The target was a copper(I)-binding protein from Paracoccaceae.

Target sequence: MKYVAAALMSLLPISAFAHDYAIDGLKVAHPIAKATTETARASAGYLSITNTGETSDRLVAVEADFPRVMVHDTVVEDGVASMVHMDSITLEPGQTVVFEPGGLHVMFMGLSDQMIEGQKIPGTLIFENAGRLDIEFNVENLDGDAHANH

Starting minibinder sequence: QLIYELLNEMEARDAVFDPATNTLTFRVPRIAIADLEVYFGGFEPEEAQWRFDPESDEYEVRLRFQ

Co-folded model of the target and the binder:
């Protein structure tokens, strides 16, 4: 059994993107932050995390240079959507967890300056077992003509 | 105050504050979910709930504060 499991793992394709982040068996892809209007006081961050390792881990915090940074999820029950604070996000072996509009997201709060497309926002993902992973959120325009959502 | 600025930017209608429950309710024309979630971050409420009303093409929003 041990040799069969090892052989299967060696056959799995390994993809490494130069702009992705990794710590131990955790891979973080495409961290972005939503560009804001000049008057906005908050924005959202999106990314995906894949656990390619053999053991579970947990995202327990996100840090960035803003007054408050939290992880939220949007949950729908009986047609009512609610924003829920997430104390942690479990990462099971083989799981990919996606942060996206209408779902899991990082909320950056207390902004003093507009987030402008093309800027980079330093942040740190805090994993219970793997530790601290420094990343950059790329500020992107997620509304208007780019997405055609009106 | 920031609350009024956000309500105006969202084109919110029928805003009502209930001091007994510390709750702000309003209606907002349909916008992208990412924009709506970011606006909620600006209010920094204790709770945020909303429902889409297909009849009016609006969100019905309820924000509760500390």
């Amino acid at each position: 059994m041990k040799y069969v499991a090892a052989a299967l793992m060696s056959l799995l394709p390994i993809s490494a993107f130069a702009h992705d982040y990794a710590i131990d068996g955790l891979k973080v892809a495409h961290p972005i932050a939503k560009a804001t209007t000049e008057t906005a006081r908050a924005s959202a961050g999106y990314l995906s995390i894949t656990n390619t390792g053999e053991t579970s881990d947990r995202l327990v915090a996100v840090e960035a240079d803003f007054p408050r940074v939290m992880v939220h999820d949007t949950v729908v029950e009986d047609g009512v959507a609610s924003m829920v604070h997430m104390d942690s996000i479990t990462l099971e072996p083989g799981q990919t967890v996606v942060f996206e509009p209408g779902g899991l997201h990082v909320m950056f709060m207390g902004l003093s300056d507009q987030m402008i497309e093309g800027q980079k926002i330093p942040g740190t993902l805090i994993f219970e077992n793997a530790g601290r992973l420094d990343i950059e959120f790329n500020v992107e325009n997620l509304d208007g003509d780019a997405h055609a959502n009106h | 105050q920031l609350i009024y600025e956000l309500l105006n930017e969202m084109e919110a209608r029928d805003a009502v504050f209930d001091p007994a429950t510390n709750t702000l309710t309003f209606r907002v024309p349909r916008i992208a979910i990412a924009d709506l979630e970011v606006y909620f971050g600006g209010f920094e409420p204790e709770e945020a709930q909303w429902r889409f009303d297909p009849e009016s093409d609006e969100y019905e929003v309820r924000l509760r504060f500390q």

All structures and binding outcomes described here were predicted by computation, and none was measured.

## Mutant 1: p.Val38Ile/p.Glu44Arg

Binder Val38, in helix 2, lay against target Ser43, while loop residue Glu44 formed a salt bridge with target Arg68 and touched Met109. With both swaps in place, predicted binding matched that of the starting design, which remained the reference. Ile38 additionally reached target Lys34 and Ala44, whereas Arg44 placed a like charge near Arg68. Either the salt bridge mattered little or the added packing offset its loss.

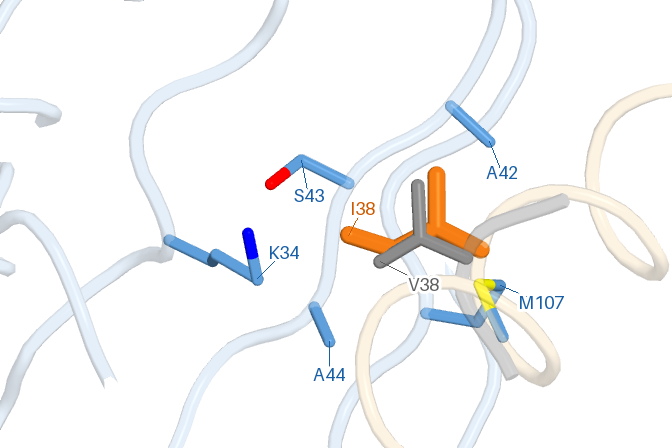
Close-up of p.Val38Ile near target Lys34, Ser43 and Ala44, with the old side chain in gray, the new one in orange and target residues in blue. Dashes in these pictures mark polar contacts in a single prediction; the text counts only contacts that most of the models share.

## Mutant 2: p.Asp35Pro

Binder Asp35, in helix 2, formed a salt bridge with target Lys34. When proline was introduced, predicted binding went down, and the swap was dropped. Pro35 rested on target Lys34 and Pro101, and among other shifts, binder Glu37 lost its hydrogen bond to target Thr74 and gained one to Tyr46. Loss of the charge pair was a likely cause, and proline may also have strained the helix.

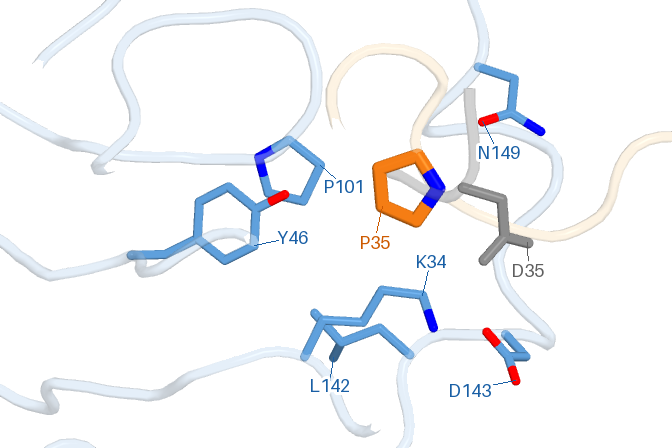
Close-up of p.Asp35Pro with target Lys34, Tyr46 and Pro101.

## Mutant 3: p.Glu37Asn

Binder Glu37, in helix 2, hydrogen-bonded to target Thr74 and the Gly102 backbone and lay against Met83 and His105. The predicted outcome for engagement of the target was a loss, and glutamate was retained. Asn37 only grazed the site. The shorter, neutral side chain probably could not span the distance to both hydrogen-bond partners.

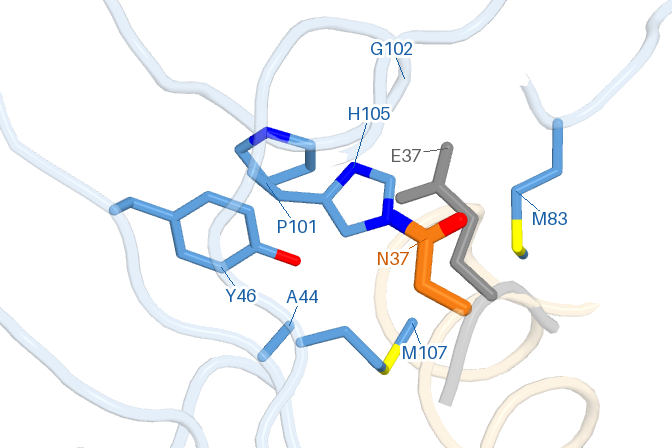
Close-up of p.Glu37Asn with target Tyr46, Met83, Gly102, His105 and Met107.

## Mutant 4: p.Ala34Gly

Binder Ala34, in helix 2, touched target Lys34 and Pro101. In the predictions, this mutant looked no different from the reference, and it was not adopted. Gly34 made only faint contact, but neighboring Ile33 settled onto target Pro101 and Gly102, perhaps compensating for the missing methyl group.

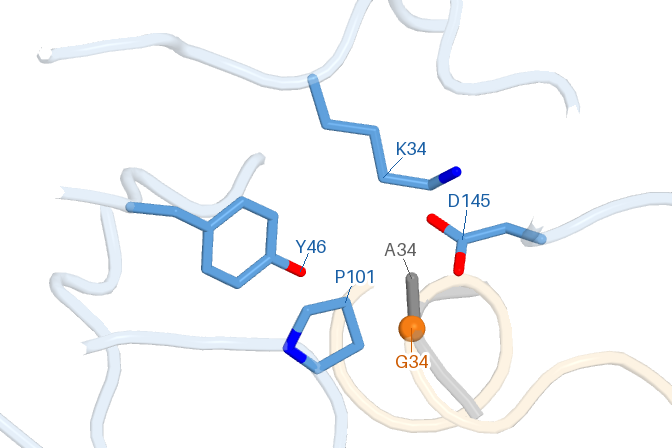
Close-up of p.Ala34Gly with target Lys34, Tyr46 and Pro101.

## Mutant 5: p.Val38Ile

The swap at binder Val38, which rested on target Ser43, was now made alone. Set against the reference, the mutant was indistinguishable in predicted binding and was left aside. Ile38 again extended to target Lys34 and Ala44. Because that packing brought no evident benefit, the Glu44 salt bridge removed in mutant 1 had probably contributed little.

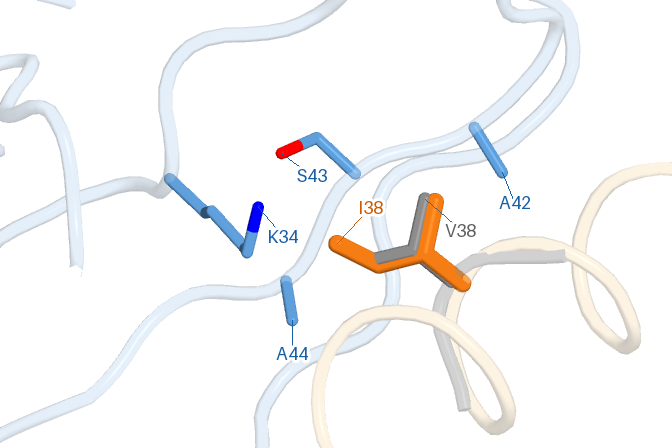
Close-up of p.Val38Ile with target Lys34, Ala42, Ser43 and Ala44.

## Mutant 6: p.Glu9Gln

Binder Glu9, in helix 1, hydrogen-bonded to target Thr39. Swapping in glutamine gave a binder predicted to perform like the reference, which stayed in place. Gln9 preserved the hydrogen bond, suggesting that this contact did not require a charge.

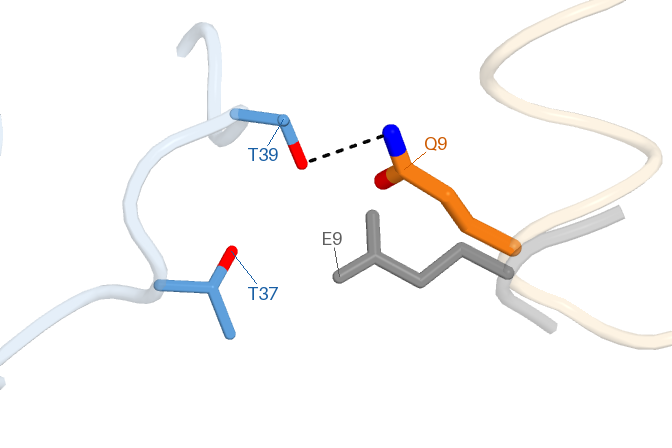
Close-up of p.Glu9Gln with target Thr37 and Thr39.

## Mutant 7: p.Arg51Lys

Binder Arg51, in strand 3, brushed target Asp78, Gly79 and Val80. When lysine replaced it, computed binding stayed flat, and the reference was unchanged. Lys51 remained loosely near target Gly79 and Val80, as might be expected of a conservative swap at the rim of the interface.

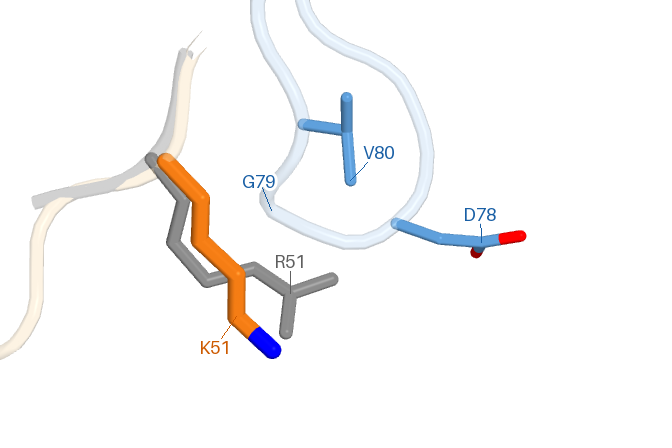
Close-up of p.Arg51Lys with target Asp78, Gly79 and Val80.

## Mutant 8: p.Leu2Ser/p.Ala34Gly

Binder Leu2, in the N-terminal loop, lay against target Arg41, and binder Ala34 touched target Lys34 and Pro101. The predicted outcome of the pair was an improvement, and this mutant became the reference.

Ser2 had no stable target contact, and Gly34 only faint ones. Instead, binder Gln1 settled on target Thr39, hydrogen-bonded to it and formed a backbone hydrogen bond with Arg41. Meanwhile, binder Glu9 released target Thr39, and binder Phe40 and Trp50 lost packing on target Met83 and Ser82, respectively. Since p.Ala34Gly alone had been neutral, removing the leucine plausibly freed the terminus to engage this target loop, although the gain may have required both swaps.

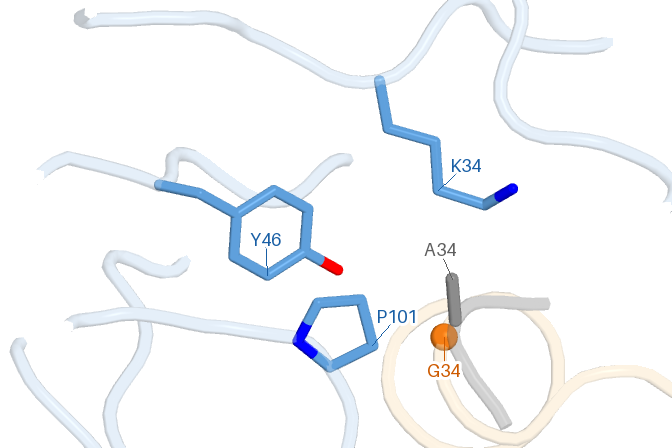
Close-up of p.Ala34Gly with target Lys34, Tyr46 and Pro101.

## Mutant 9: p.Gly42Ser

Binder Gly42, in helix 2, sat lightly against target Arg41, Ala42 and Met107. On balance, the serine mutant looked equivalent to the reference in the predictions and was not kept. Ser42 hydrogen-bonded to the backbone of target Arg41 and Ala42, but binder Gln1 lost its hydrogen bonds to the same loop. One set of polar contacts seemed to have been traded for another.

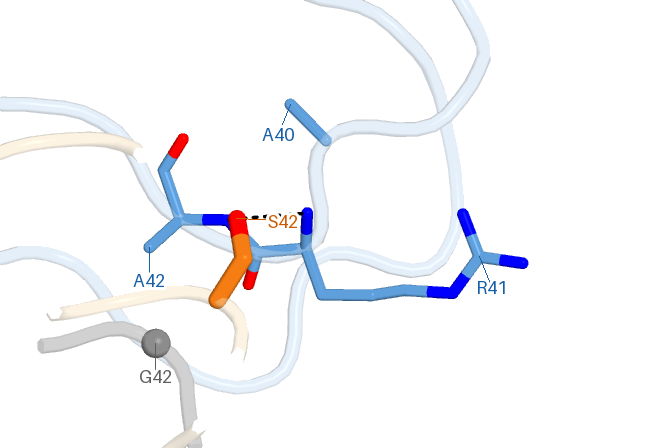
Close-up of p.Gly42Ser with target Ala40, Arg41 and Ala42.

## Mutant 10: p.Asp35Tyr/p.Phe43Gln

In binder helix 2, Asp35 formed a salt bridge with target Lys34, and Phe43 lay against target Arg41. Compared with the reference, the mutant was far inferior in predicted binding and was discarded. No reliable bound arrangement emerged. Removing both a charge pair and an aromatic contact may have unseated the helix, but the two effects could not be separated.

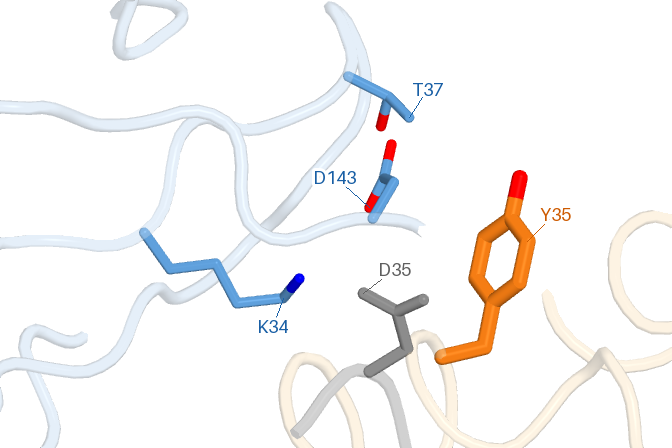
Close-up of p.Asp35Tyr, laid onto the pose of the earlier design, with target Lys34, Thr37 and Asp143.

## Mutant 11: p.Trp50Phe

Binder Trp50, in strand 3, formed a backbone hydrogen bond with target Ala81 and lay against Thr74, Ala81 and Met83. Swapping in phenylalanine gave a stronger predicted binder, which became the reference. Phe50 kept the backbone pairing and the packing on Ala81 and Met83 but no longer leaned on Thr74. Binder Ala48 gained packing on target Met83, and binder Ile33 on target Pro101 and Gly102. The smaller ring probably let the neighboring residues sit closer while still covering the hydrophobic patch.

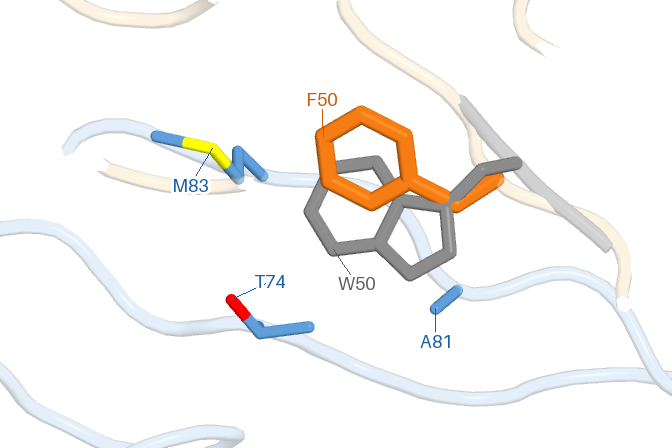
Close-up of p.Trp50Phe with target Thr74, Ala81 and Met83.

## Mutant 12: p.Glu37Gln/p.Phe50Gly

Binder Glu37 hydrogen-bonded to target Thr74 and Gly102, while binder Phe50 covered target Ala81 and Met83. When both were replaced, predicted binding fell steeply, and neither swap was kept. Gln37 hydrogen-bonded to target Thr74 and His105 but lost the bond to the Gly102 backbone, and Gly50 retained only its backbone pairing. Neither residue now covered target Met83. The missing ring and the missing charge could each have contributed.

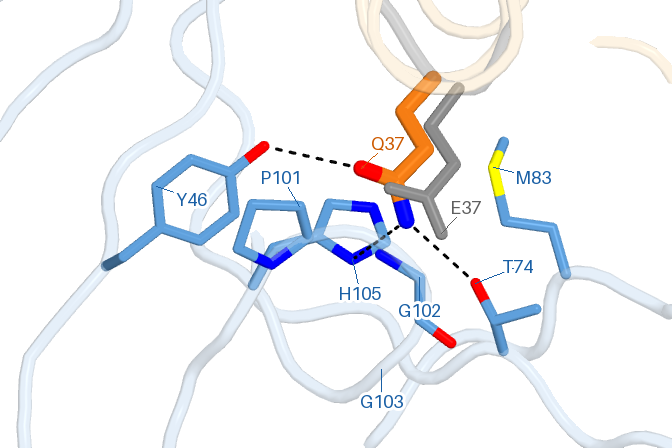
Close-up of p.Glu37Gln with target Thr74, Met83, Gly102 and His105.

## Mutant 13: p.Gly42Glu

Binder Gly42 made only slight contact around target Arg41 and Ala42. The computed outcome of placing glutamate there was a loss, so glycine stayed. Glu42 pressed against target Ala40, Arg41 and Ala42 and hydrogen-bonded to the Arg41 backbone, without forming a salt bridge. Binder Gln1 lost its packing on target Thr39 and its backbone bond to Arg41. Serine had also disturbed Gln1, but the larger, charged side chain apparently compensated less well.

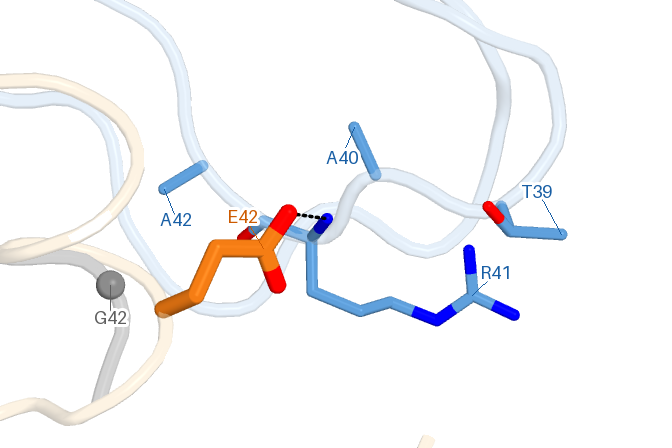
Close-up of p.Gly42Glu with target Thr39, Ala40, Arg41 and Ala42.

## Mutant 14: p.Ile33Leu/p.Glu37Asp

In binder helix 2, Ile33 rested on target Pro101 and Gly102, and Glu37 linked target Thr74 to the Gly102 backbone beside Met83 and His105. This mutant looked like a step backward in the predictions and was dropped. Leu33 shifted from target Pro101 toward Thr74 and Ala81. Asp37 kept the Thr74 hydrogen bond but lost Gly102 and Met83, and binder Val38 and Gln49 also lost contacts. As with asparagine, insufficient reach at position 37 was plausible, although the leucine may have shared responsibility.

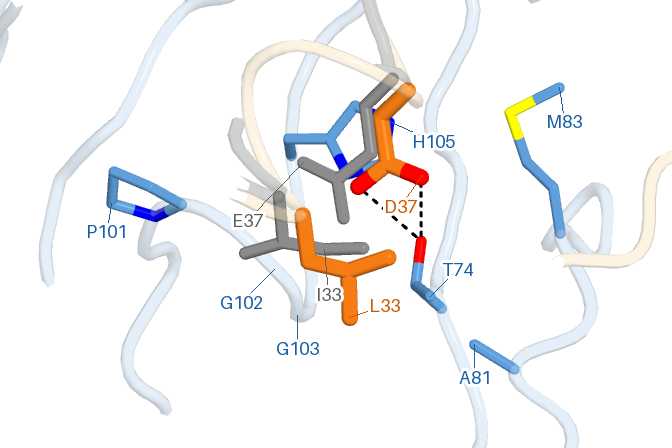
Close-up of p.Ile33Leu/p.Glu37Asp with target Thr74, Ala81, Met83, Pro101, Gly102 and His105.

## Mutant 15: p.Glu37Leu/p.Ala48Tyr

Binder Glu37 hydrogen-bonded to target Thr74 and Gly102, while Ala48, in strand 3, paired with the backbone of target Met83 and touched that residue. Set against the reference, the mutant proved far inferior in computed binding and was rejected. The complex could not be modelled with confidence. A leucine side chain cannot form hydrogen bonds, and tyrosine might have crowded the strand pairing, but neither effect was isolated.

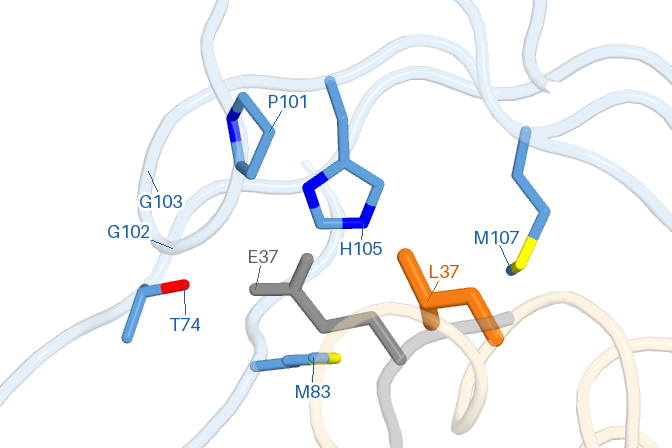
Close-up of p.Glu37Leu with target Thr74, Met83, Gly102 and His105.

## Mutant 16: p.Gln1Ser/p.Ala48Leu

Binder Gln1 engaged target Thr39 and Arg41, and binder Ala48 lay along target Met83. With both swaps, the binder was predicted to perform about as well as the reference, which was retained. Ser1 lost Thr39 but kept the backbone hydrogen bond with Arg41. Leu48 preserved the contacts of alanine, while binder Phe50 shifted from target Met83 to Thr74. Both positions may have relied mainly on their backbones.

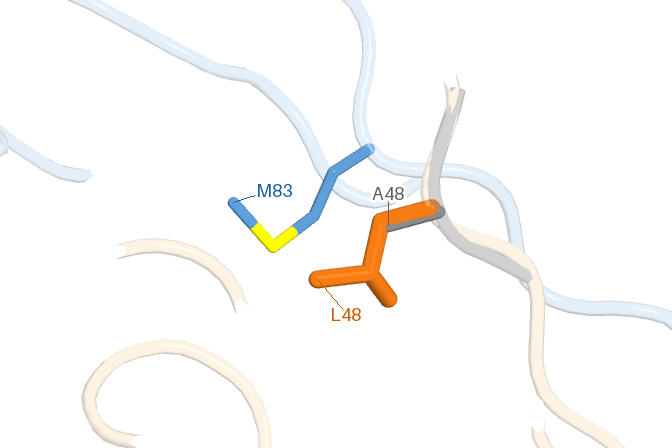
Close-up of p.Ala48Leu with target Met83.

## Mutant 17: p.Glu37Arg/p.Gly42Asp

Binder Glu37 occupied the site formed by target Thr74, Met83, Gly102 and His105, and binder Gly42 skimmed target Arg41 and Ala42. When the swaps were applied, predicted binding dropped sharply, and both were discarded. No trustworthy placement on the target was obtained. Arginine reversed the charge and added bulk at a site suited to a hydrogen-bond acceptor, while aspartate introduced an acid where glutamate had been unfavorable. Either could have contributed.

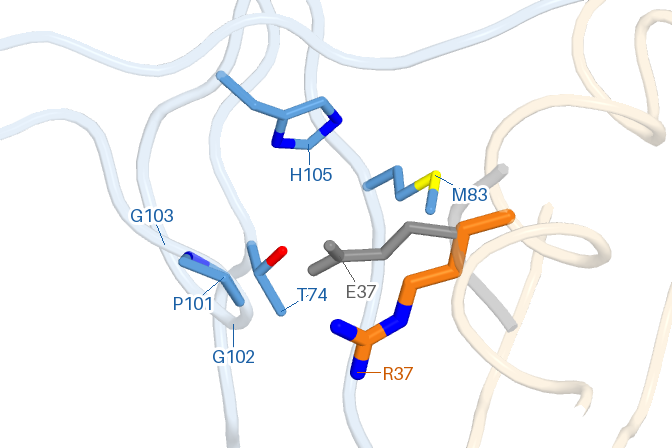
Close-up of p.Glu37Arg with target Thr74, Met83, Gly102 and His105.

## Mutant 18: p.Gln49Ile

Binder Gln49, in strand 3, lay across target Val80 and Ser82 and hydrogen-bonded to Ser82. The predicted outcome for engagement of the target was a loss, and glutamine was kept. Ile49 made only marginal contact with that target strand. The branched, nonpolar side chain probably lacked both the reach and the polar tip that this position favored.

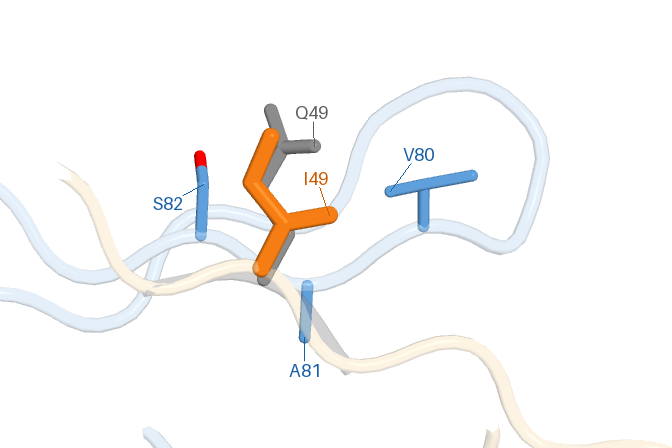
Close-up of p.Gln49Ile with target Val80, Ala81 and Ser82.

## Mutant 19: p.Arg51Lys

In the current reference, binder Arg51 rested on target Val80. The lysine mutant again looked level with the reference in the predictions and was not adopted. Lys51 kept the contact, which either long aliphatic stem could presumably supply.

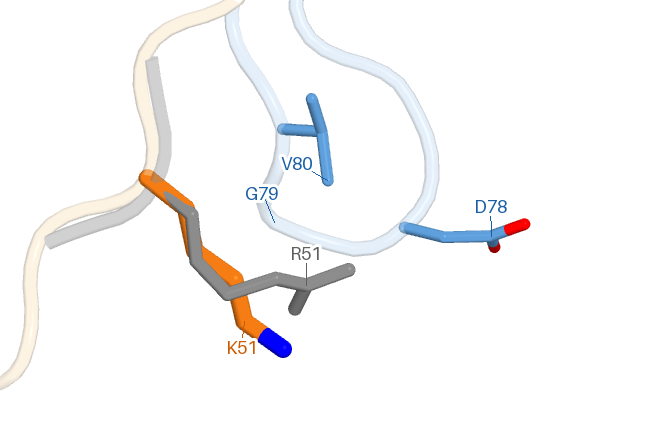
Close-up of p.Arg51Lys with target Asp78, Gly79 and Val80.

## Final design and preferences of the target

The best design was mutant 11, carrying p.Leu2Ser/p.Ala34Gly/p.Trp50Phe. Its interface was modelled with confidence, and its predicted binding was far better than that of the starting design.

Final sequence: QSIYELLNEMEARDAVFDPATNTLTFRVPRIAIGDLEVYFGGFEPEEAQFRFDPESDEYEVRLRFQ

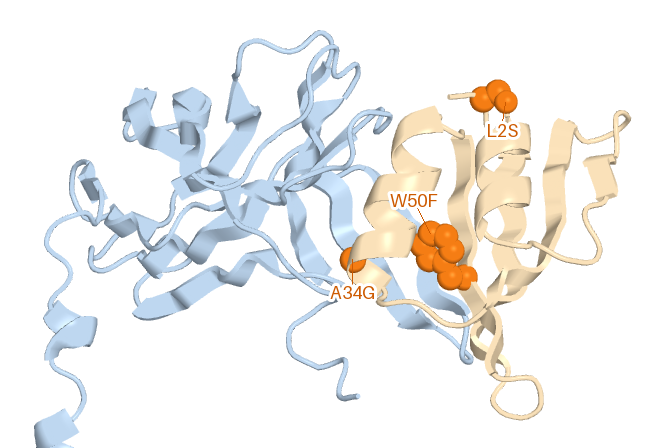
The final complex, with the target in pale blue, the binder in pale orange and the side chains that differ from the start as orange spheres.

The predictions favored an interface built on binder helix 2 and strand 3. In the helix, they favored glutamate at position 37, long enough to hydrogen-bond to both target Thr74 and the Gly102 backbone while lying against Met83 and His105. Every mutant that replaced it fared worse, although only asparagine was tested alone. They also favored Asp35 opposite target Lys34. Binder Ile33 and Phe43 supplied packing on target Pro101 and Arg41, respectively, but their individual contributions were not established.

In the strand, the predictions favored backbone pairing of binder positions 48 and 50 with target Met83 and Ala81, phenylalanine over tryptophan at 50, and polar Gln49 against target Ser82. Near target Thr39 and Arg41, they favored small Ser2, tested together with Gly34, which appeared to let the binder's N-terminus make contact.

Conservative swaps at binder positions 9, 38 and 51 made little predicted difference. The predictions argued against shortening Glu37 or removing its charge, replacing Asp35, placing an acid at 42 and putting isoleucine at 49. Added contacts alone were a poor guide, as the gains came from smaller side chains that seemed to let their neighbors settle onto the target.